# Designing a minibinder against a glyoxalase/bleomycin resistance protein/dioxygenase

The target is a glyoxalase/bleomycin resistance protein/dioxygenase from the Terrabacteria group.

Target sequence: MLKSLYPVIMTQNVAGLQAFFVDYFGFEETFVSDWYVSLRLKEHEIAFLASDHETIPQGFRQVAQGILVNVEVEDITDIHERIQQDRPDSIVLSLRDEEFGQRHFIVAIDGLLVDVIQEIEPSDSFKEHFQEAFYHE

Starting binder: SNYSKEEVEELIEELREFMRSVANFEDITASRADLKGKVEAMKESFSEEDKELMQSIIDDFETAEDPVTAIGATLRIIYLIEDVYN

Folding the sequences together gives this model.
Amino acid sequence: MLKSLYPVIMTQNVAGLQAFFVDYFGFEETFVSDWYVSLRLKEHEIAFLASDHETIPQGFRQVAQGILVNVEVEDITDIHERIQQDRPDSIVLSLRDEEFGQRHFIVAIDGLLVDVIQEIEPSDSFKEHFQEAFYHE
Amino acid sequence: SNYSKEEVEELIEELREFMRSVANFEDITASRADLKGKVEAMKESFSEEDKELMQSIIDDFETAEDPVTAIGATLRIIYLIEDVYN
Repeated sequence: MLKSLYPVIMTQNVAGLQAFFVDYFGFEETFVSDWYVSLRLKEHEIAFLASDHETIPQGFRQVAQGILVNVEVEDITDIHERIQQDRPDSIVLSLRDEEFGQRHFIVAIDGLLVDVIQEIEPSDSFKEHFQEAFYHE
Repeated sequence: SNYSKEEVEELIEELREFMRSVANFEDITASRADLKGKVEAMKESFSEEDKELMQSIIDDFETAEDPVTAIGATLRIIYLIEDVYN
């Protein structure tokens, strides 16, 4: 049986990523140090690790790349407004509604992409297209 | 037996102090043995499912050989205590 699953993100800015998740999403700081931070919100966990730290095997000490972390929220409006006001240059995909039923924007923080998502009703066009694919005449 | 809110909070704080010692590369031999005993005692009041889970986490806590693994196992102990008592 699986005991736990959570990402440990290698970064050059542990404190910055810690502050971002705490300030905008309300994660609890369950462990804090200069080189390792662990955060929790309900059953959700994420950790940050200094990318040059000796606990990382040699040859693998690098900033994490190719990771997009999805953060689904009940209401994206206030979070988006706060981030846009505090750090507008960090938004690399402007707030938009996707036809498949997501309202979201993407933030880049020290190379990590965070996709902030609110579920919404899919467009009527998208729903019609999906039903047409299943129910051919 | 049940533990008071204060007793639970005190053990959690000791576990947090342990993680700080781990992160600072301090000698943890005595504190790890002491905390293992305290968590083993507390888990005896858990459900059979939670007791088995806690014992598995205690085994990881006891045998951890690097700071990240040790911190992770310690956090698992804290989270399960919180799930049972808070």

All structures and outcomes here are computational predictions, and none comes from an experiment.

## Helix 1 and the target's F31

Step 1 makes two replacements in the binder, M19->R and F25->L, which per the model probably impair recognition of the target. In the parent (the best design so far, here the starting one), helix 1 residue M19 rests against target F31, while loop residue F25 only grazes target H53 and E54. The variant has no reliable pose. A charge may suit the spot beside F31 poorly, but this step cannot separate the two replacements.

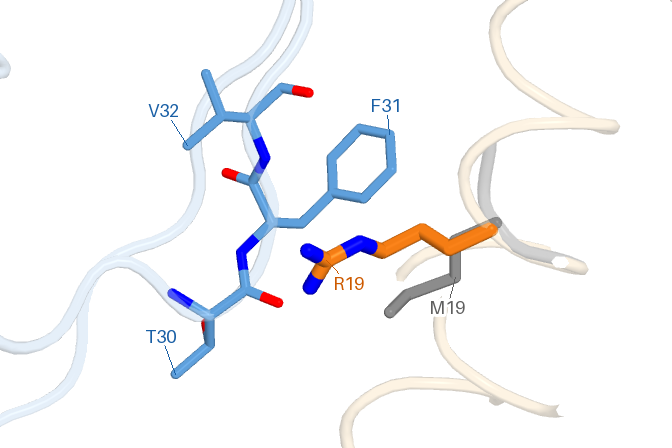
M19->R overlaid on the parent's pose near target T30, F31 and V32, with the old side chain gray, the new one orange and target residues blue. In every panel, a dashed line is a polar contact in that particular model; the text goes by what most predictions agree on, which may be fewer bonds.

Step 2 alters the binder by A23->F, F25->G and Y79->H, and its predicted grip is loosened. A23 in helix 1 nestles against target F31 and W35, with a backbone hydrogen bond to W35. Y79 in helix 4 lies on target T30, R40 and E45. Two contact sites change at once, along with the loop, and the model again cannot place the binder with confidence. The parent stays.

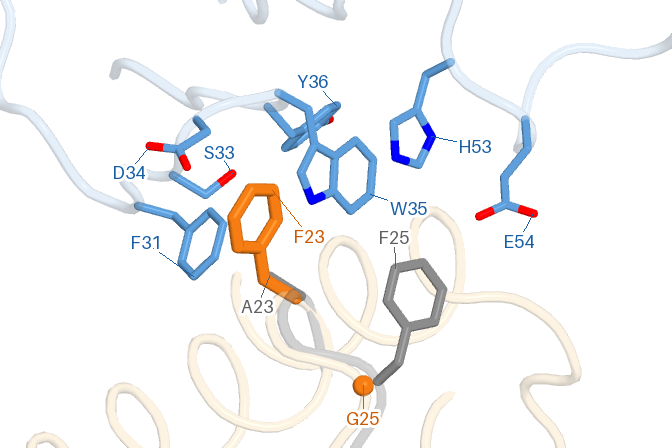
A23->F and F25->G overlaid on the parent's pose, near target F31, W35, H53 and E54.

In step 3, the R20->Q substitution enhances predicted affinity. The arginine in helix 1 hardly reaches target F31, whereas the glutamine lies against the ring and hydrogen-bonds to the backbone of target V32. A neutral amide is a good partner for an exposed strand backbone, which likely explains the gain. Q20 is carried forward.

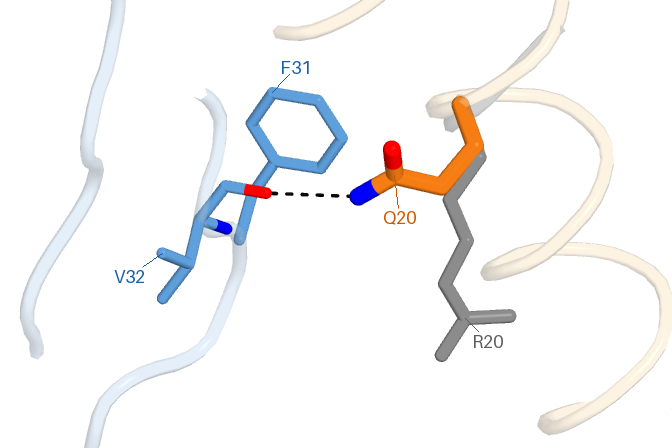
R20->Q beside target F31 and V32.

## Helix 4 and its neighbours on the target's strands

Upon M42->I and Y79->F in step 4, the complex is predicted to form more readily. Binder position 42, in helix 2, makes no lasting target contact either way. F79 gives up the tyrosine's hydrogen bond to target T30 but still covers T30, R40 and E45. The hydroxyl therefore looks dispensable, although I42 could contribute through the binder's fold. Both replacements join the parent.

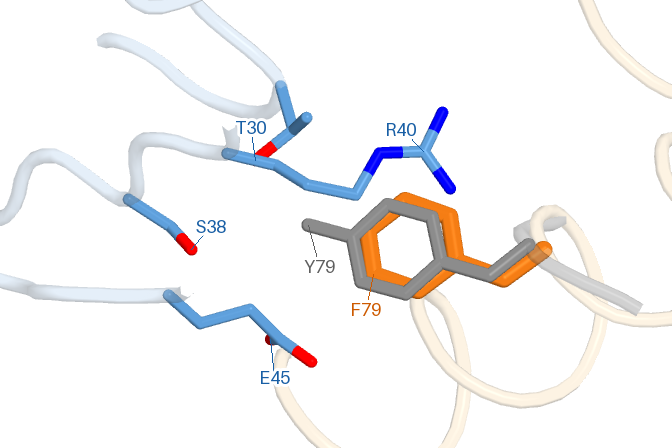
Y79->F among target T30, S38, R40 and E45.

Step 5 tries A23->M with I71->V, which the model says probably impairs recognition severely. M23 keeps the alanine's contacts and also reaches target Y36. Meanwhile, the shorter V71 in helix 4 keeps target F31 but loses Y36, and binder V68 loses target T55. The methionine may crowd the aromatic patch, the valine may underfill it, or both. Neither is kept.

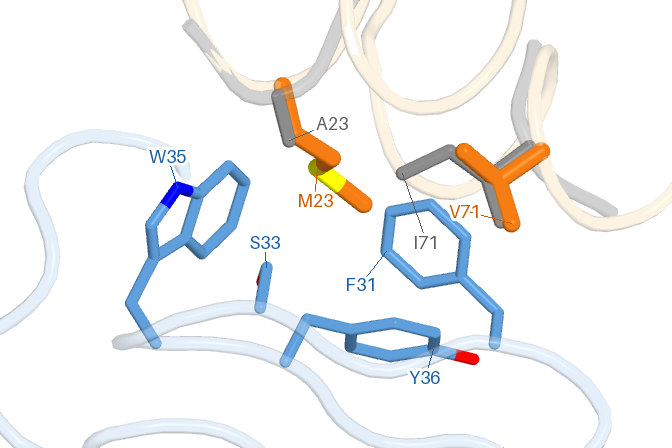
A23->M and I71->V against target F31, W35 and Y36.

Step 6 alters the binder by Q20->M, P67->K, R76->K and F79->M. Its modelled grip is greatly loosened, and the set is discarded. With no trustworthy pose, we can only see what is put at risk: Q20's bond to target V32, P67's contact with target W35 and T55, R76's salt bridge to target E45, and the ring at 79. No single replacement can be blamed.

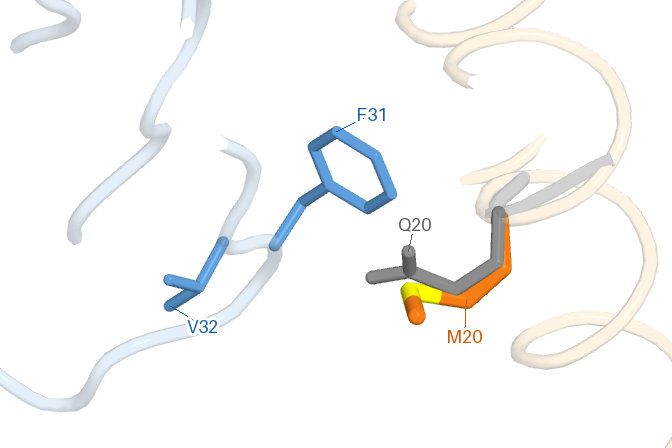
Q20->M overlaid on the parent's pose beside target F31 and V32.

## The loop before helix 4, and the patch around target E45

In step 7, the D66->W, T69->S and R76->H substitutions together enhance predicted affinity. Loop residue D66 has no stable contact, but W66 lies on target T55 and hydrogen-bonds to its backbone. H76 trades the arginine's E45 salt bridge and S4 contact for a hydrogen bond to target E45. Position 69 stays out of contact, and binder F25 picks up T55 as V68 loses it. The new loop anchor is a plausible contributor, though it is not isolated here. All three are carried forward.

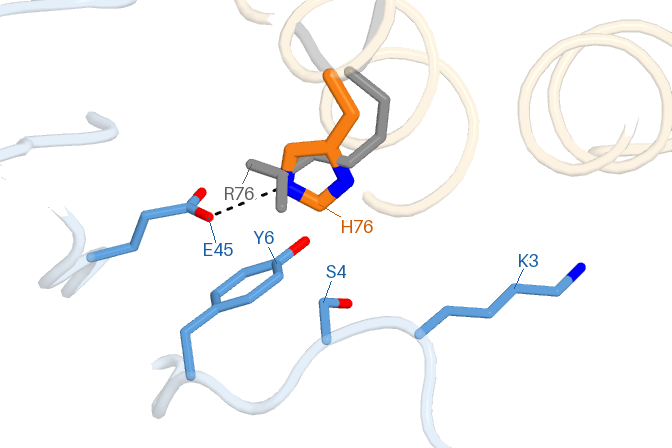
R76->H near target K3, S4, Y6 and E45.

Upon R16->Q and F79->I in step 8, the complex is expected to form far less readily. R16 in helix 1 only brushes target T30, and Q16 has no persistent contact. I79 holds on to target R40 but loses T30, while binder H76 gains target Y6. A branched side chain probably covers this strand surface less well than a flat ring, though Q16 may share the blame. The parent is unchanged.

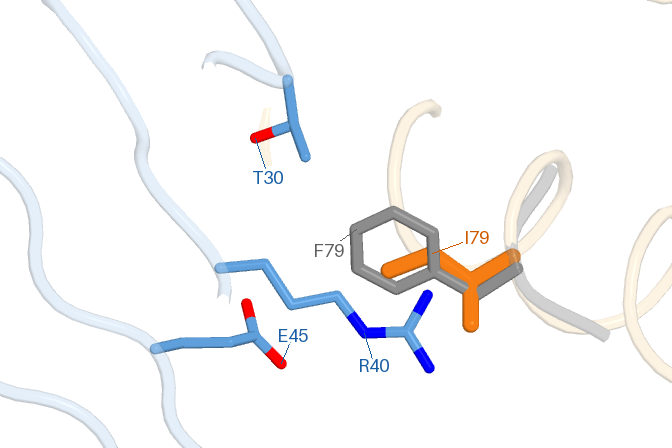
F79->I near target T30, R40 and E45.

Step 9 is E65->D, which per the model probably leaves recognition about where it is. Neither acid at this loop position engages the target, so shortening it has little to disturb. Binder P67 does lose target W35, at no evident cost. The parent keeps E65.

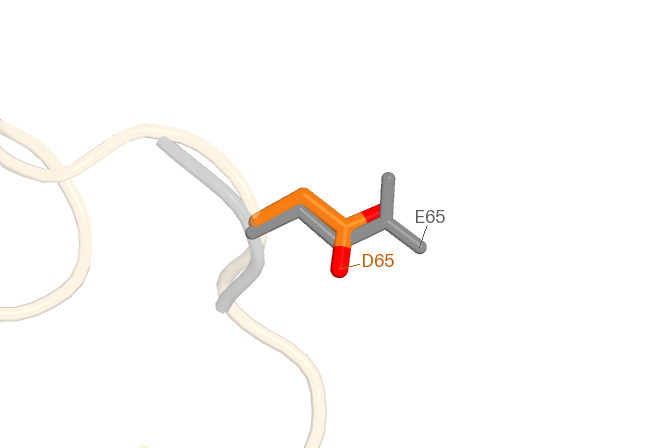
E65->D, with no target residue close enough to be drawn.

Step 10 alters the binder by F25->S, L53->E, E65->D and V68->I, and its computed grip is tightened. I68 in helix 4 touches the same target residues as the valine (W35, Y36 and L49), perhaps filling that hydrophobic patch more fully. S25 gives up target H53 and T55, and binder P67 again loses W35. Binder positions 53, in helix 3, and 65 remain out of contact. The contacts alone do not explain the gain, and all four replacements enter the parent.

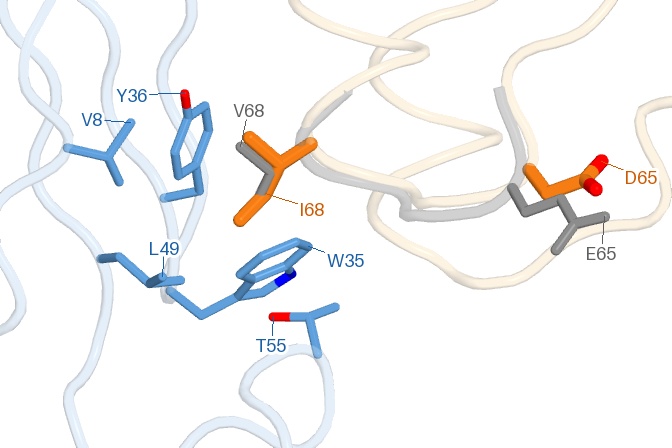
V68->I and E65->D, with target V8, W35, Y36, L49 and T55.

In step 11, the T29->D, W66->Y and H76->R substitutions reduce predicted affinity and are dropped. Position 29 in helix 2 stays off the interface, and Y66 reproduces both of the tryptophan's interactions with target T55. R76, however, loses the hydrogen bond to target E45 without recovering its earlier salt bridge, and binder L75 slips off target F31. Those losses are plausible causes, though the replacements are not separated.

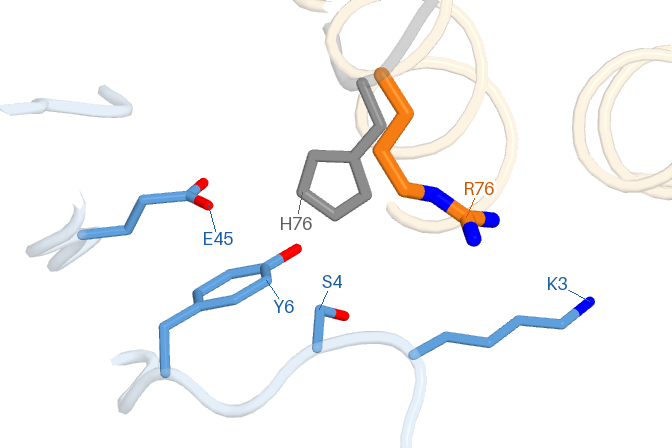
H76->R near target K3, S4, Y6 and E45.

## Around target T30, R40 and E45

Upon F79->W alone in step 12, the modelled complex forms far less readily. The tryptophan touches the same target residues as the phenylalanine, T30, R40 and E45, so the contacts do not account for the drop. My inference is that the larger double ring fits awkwardly, and that being aromatic is not enough here. F79 stays.

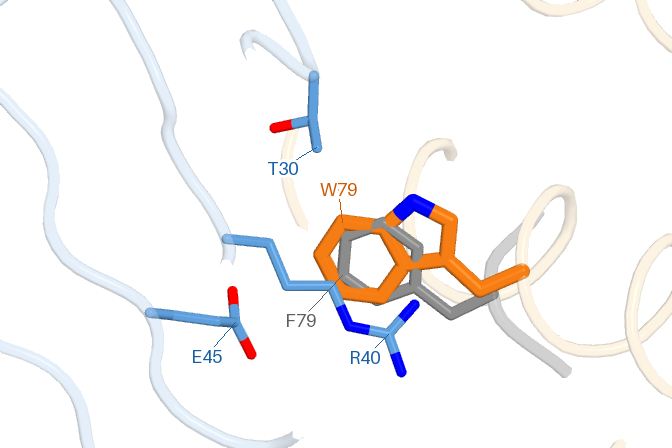
F79->W against target T30, R40 and E45.

Step 13 pairs A23->L with F79->L, which per the model probably damages recognition badly. No dependable pose emerges. The pair adds bulk where the alanine sits close to target F31 and W35, and removes the ring lying over target T30, R40 and E45. Either could be responsible, and neither is kept.

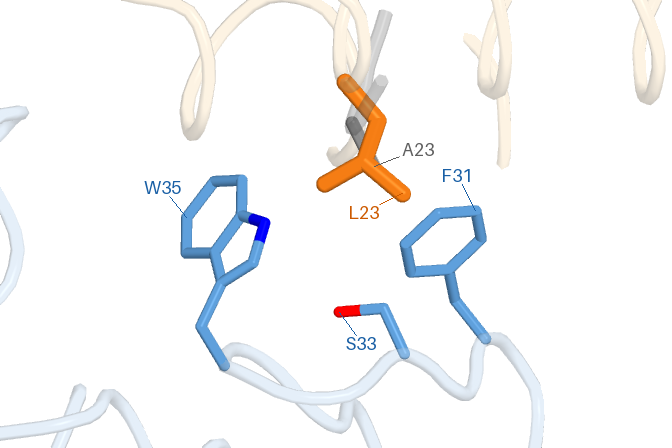
A23->L near target F31, S33 and W35.

Step 14 alters the binder only by H76->K, and its predicted grip is loosened. You might expect lysine to pair with target E45, but it merely skims target K3 and S4, and the histidine's hydrogen bond is gone. The compact histidine seems to hold its donor in place better than a long, flexible chain does. H76 is retained.

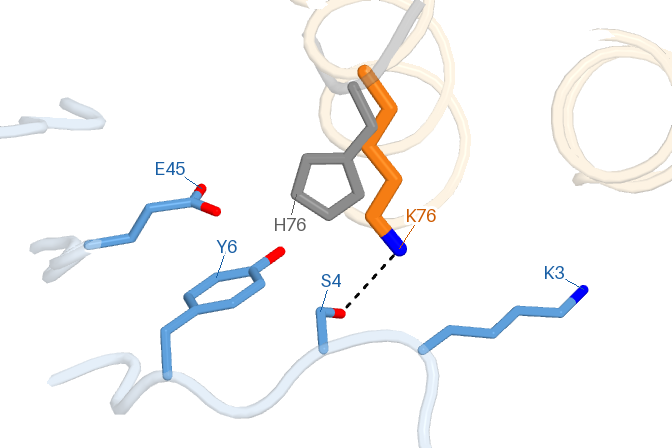
H76->K near target K3, S4, Y6 and E45.

## The F31 and Y6 surfaces and the T55 loop

In step 15, the M19->R substitution, now on its own, sharply reduces predicted affinity. R19 still touches target F31 and even adds a hydrogen bond to the backbone of target T30. However, binder Q20 loses its bond to target V32, and binder L75 loses F31. The arginine apparently disturbs the cluster around that ring, which costs more than the new bond returns. M19 stays.

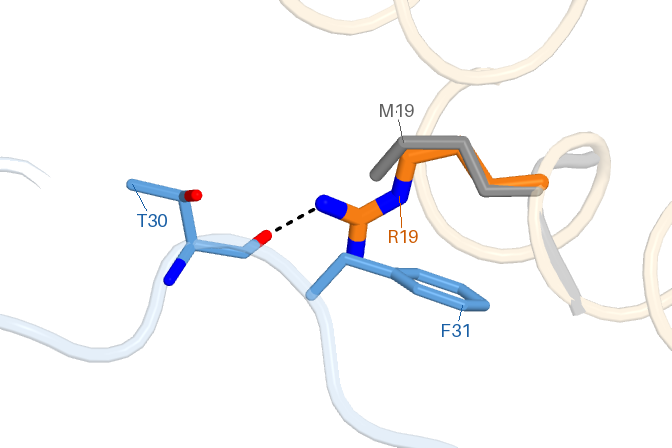
M19->R beside target T30 and F31.

Upon Q20->M, G72->Y and H76->S in step 16, the complex is predicted to form much less readily. Y72 in helix 4 adds contact with target S4 and Y6, plus a hydrogen bond to S4, where the glycine scarcely meets Y6. But M20 keeps only target F31, losing the V32 bond, and S76 no longer holds target E45. The lost bonds may outweigh the new surface, or the tyrosine may itself be too bulky. The set is rejected.

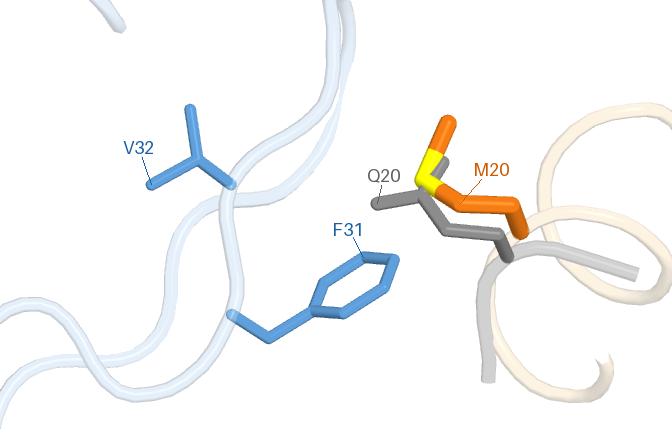
Q20->M beside target F31 and V32.

Step 17 is W66->N, which the model says probably impairs recognition. The asparagine keeps neither the packing on target T55 nor the hydrogen bond to its backbone. Binder P67 gains target W35 and binder I68 gains T55, but evidently this does not compensate. The result supports a large ring as the anchor in this loop, and W66 is kept.

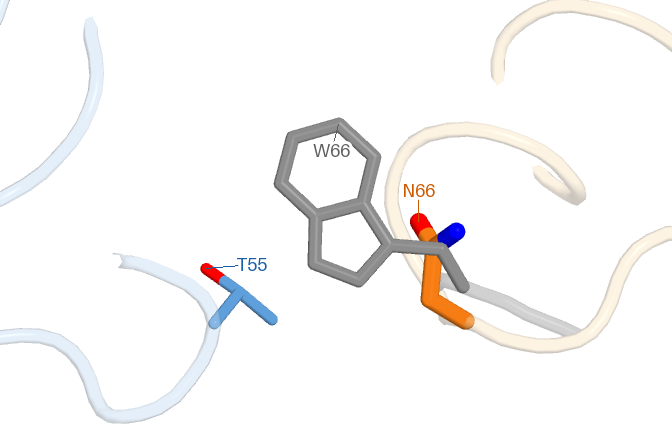
W66->N beside target T55.

Step 18 alters the binder by L75->Y, and its computed grip is drastically loosened. This helix 4 position keeps its contacts with target T30 and F31, and the tyrosine adds packing on target S38 and hydrogen bonds to Y6, Y36 and S38. The contacts alone would suggest the opposite outcome. Possibly the ring strains a space suited to leucine, or burying its hydroxyl costs more than the bonds repay. L75 stays.

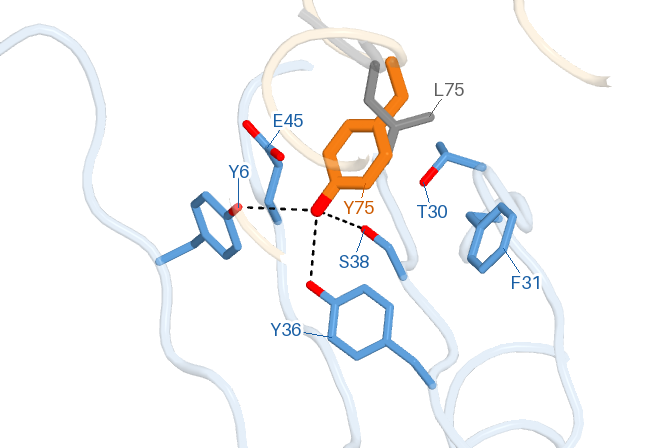
L75->Y among target Y6, T30, F31, Y36 and S38.

In step 19, the Q20->I, D60->W and F79->L substitutions greatly reduce predicted affinity and are not adopted. I20 loses the bond to target V32 and hardly meets F31. W60 in helix 3 gives up the salt bridge to target K3 and gains nothing stable. L79 retains only target R40, and binder L75 loses F31. Several anchors weaken together, so the cost cannot be apportioned.

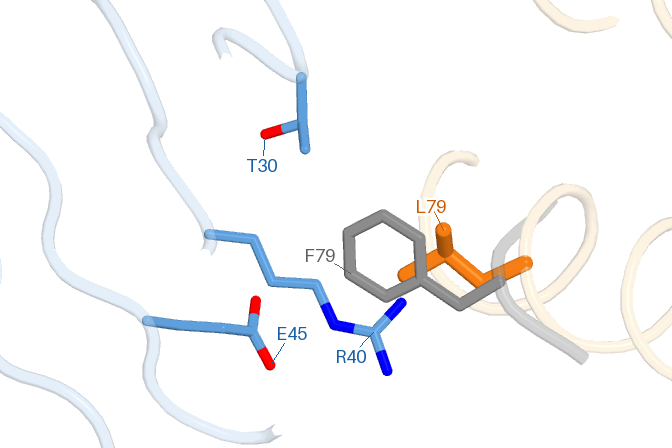
F79->L near target T30, R40 and E45.

## What this target wants from a binder

The best design is the one from step 10, with a confidently modelled interface and far better predicted binding than the start. It carries R20->Q, F25->S, M42->I, L53->E, E65->D, D66->W, V68->I, T69->S, R76->H and Y79->F.

Final binder: SNYSKEEVEELIEELREFMQSVANSEDITASRADLKGKVEAIKESFSEEDKEEMQSIIDDFETADWPISAIGATLHIIFLIEDVYN

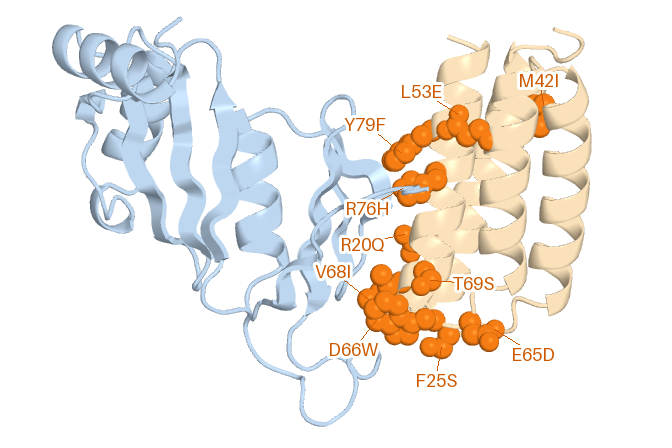
The final complex, with the target pale blue, the binder pale orange and side chains that differ from the start as orange spheres.

The predictions favor a snug nonpolar core over target F31, W35 and Y36, supplied by binder M19, A23, I68, I71 and L75. Every variant with a larger residue at 23 fares worse, though always alongside other replacements. At 79 they favor phenylalanine, lying over target T30, R40 and E45. Tyrosine also makes those contacts, whereas designs with aliphatic residues there do poorly.

Around that core, they favor well-placed hydrogen bonds: glutamine at 20 to the target's V32 backbone, tryptophan at 66 to its T55 backbone, and histidine at 76 to its E45. Binder S56 and D60 hold target K3, and binder E82 pairs with target R40, although none of these is tested alone.

The clearest things to avoid, each predicted to hurt as a single replacement, are arginine at 19, tyrosine at 75, tryptophan at 79, lysine at 76 and asparagine at 66. The first three keep or add contacts of their own and still fare far worse, so the predictions favor side chains that fit their site over those that simply touch more of the target.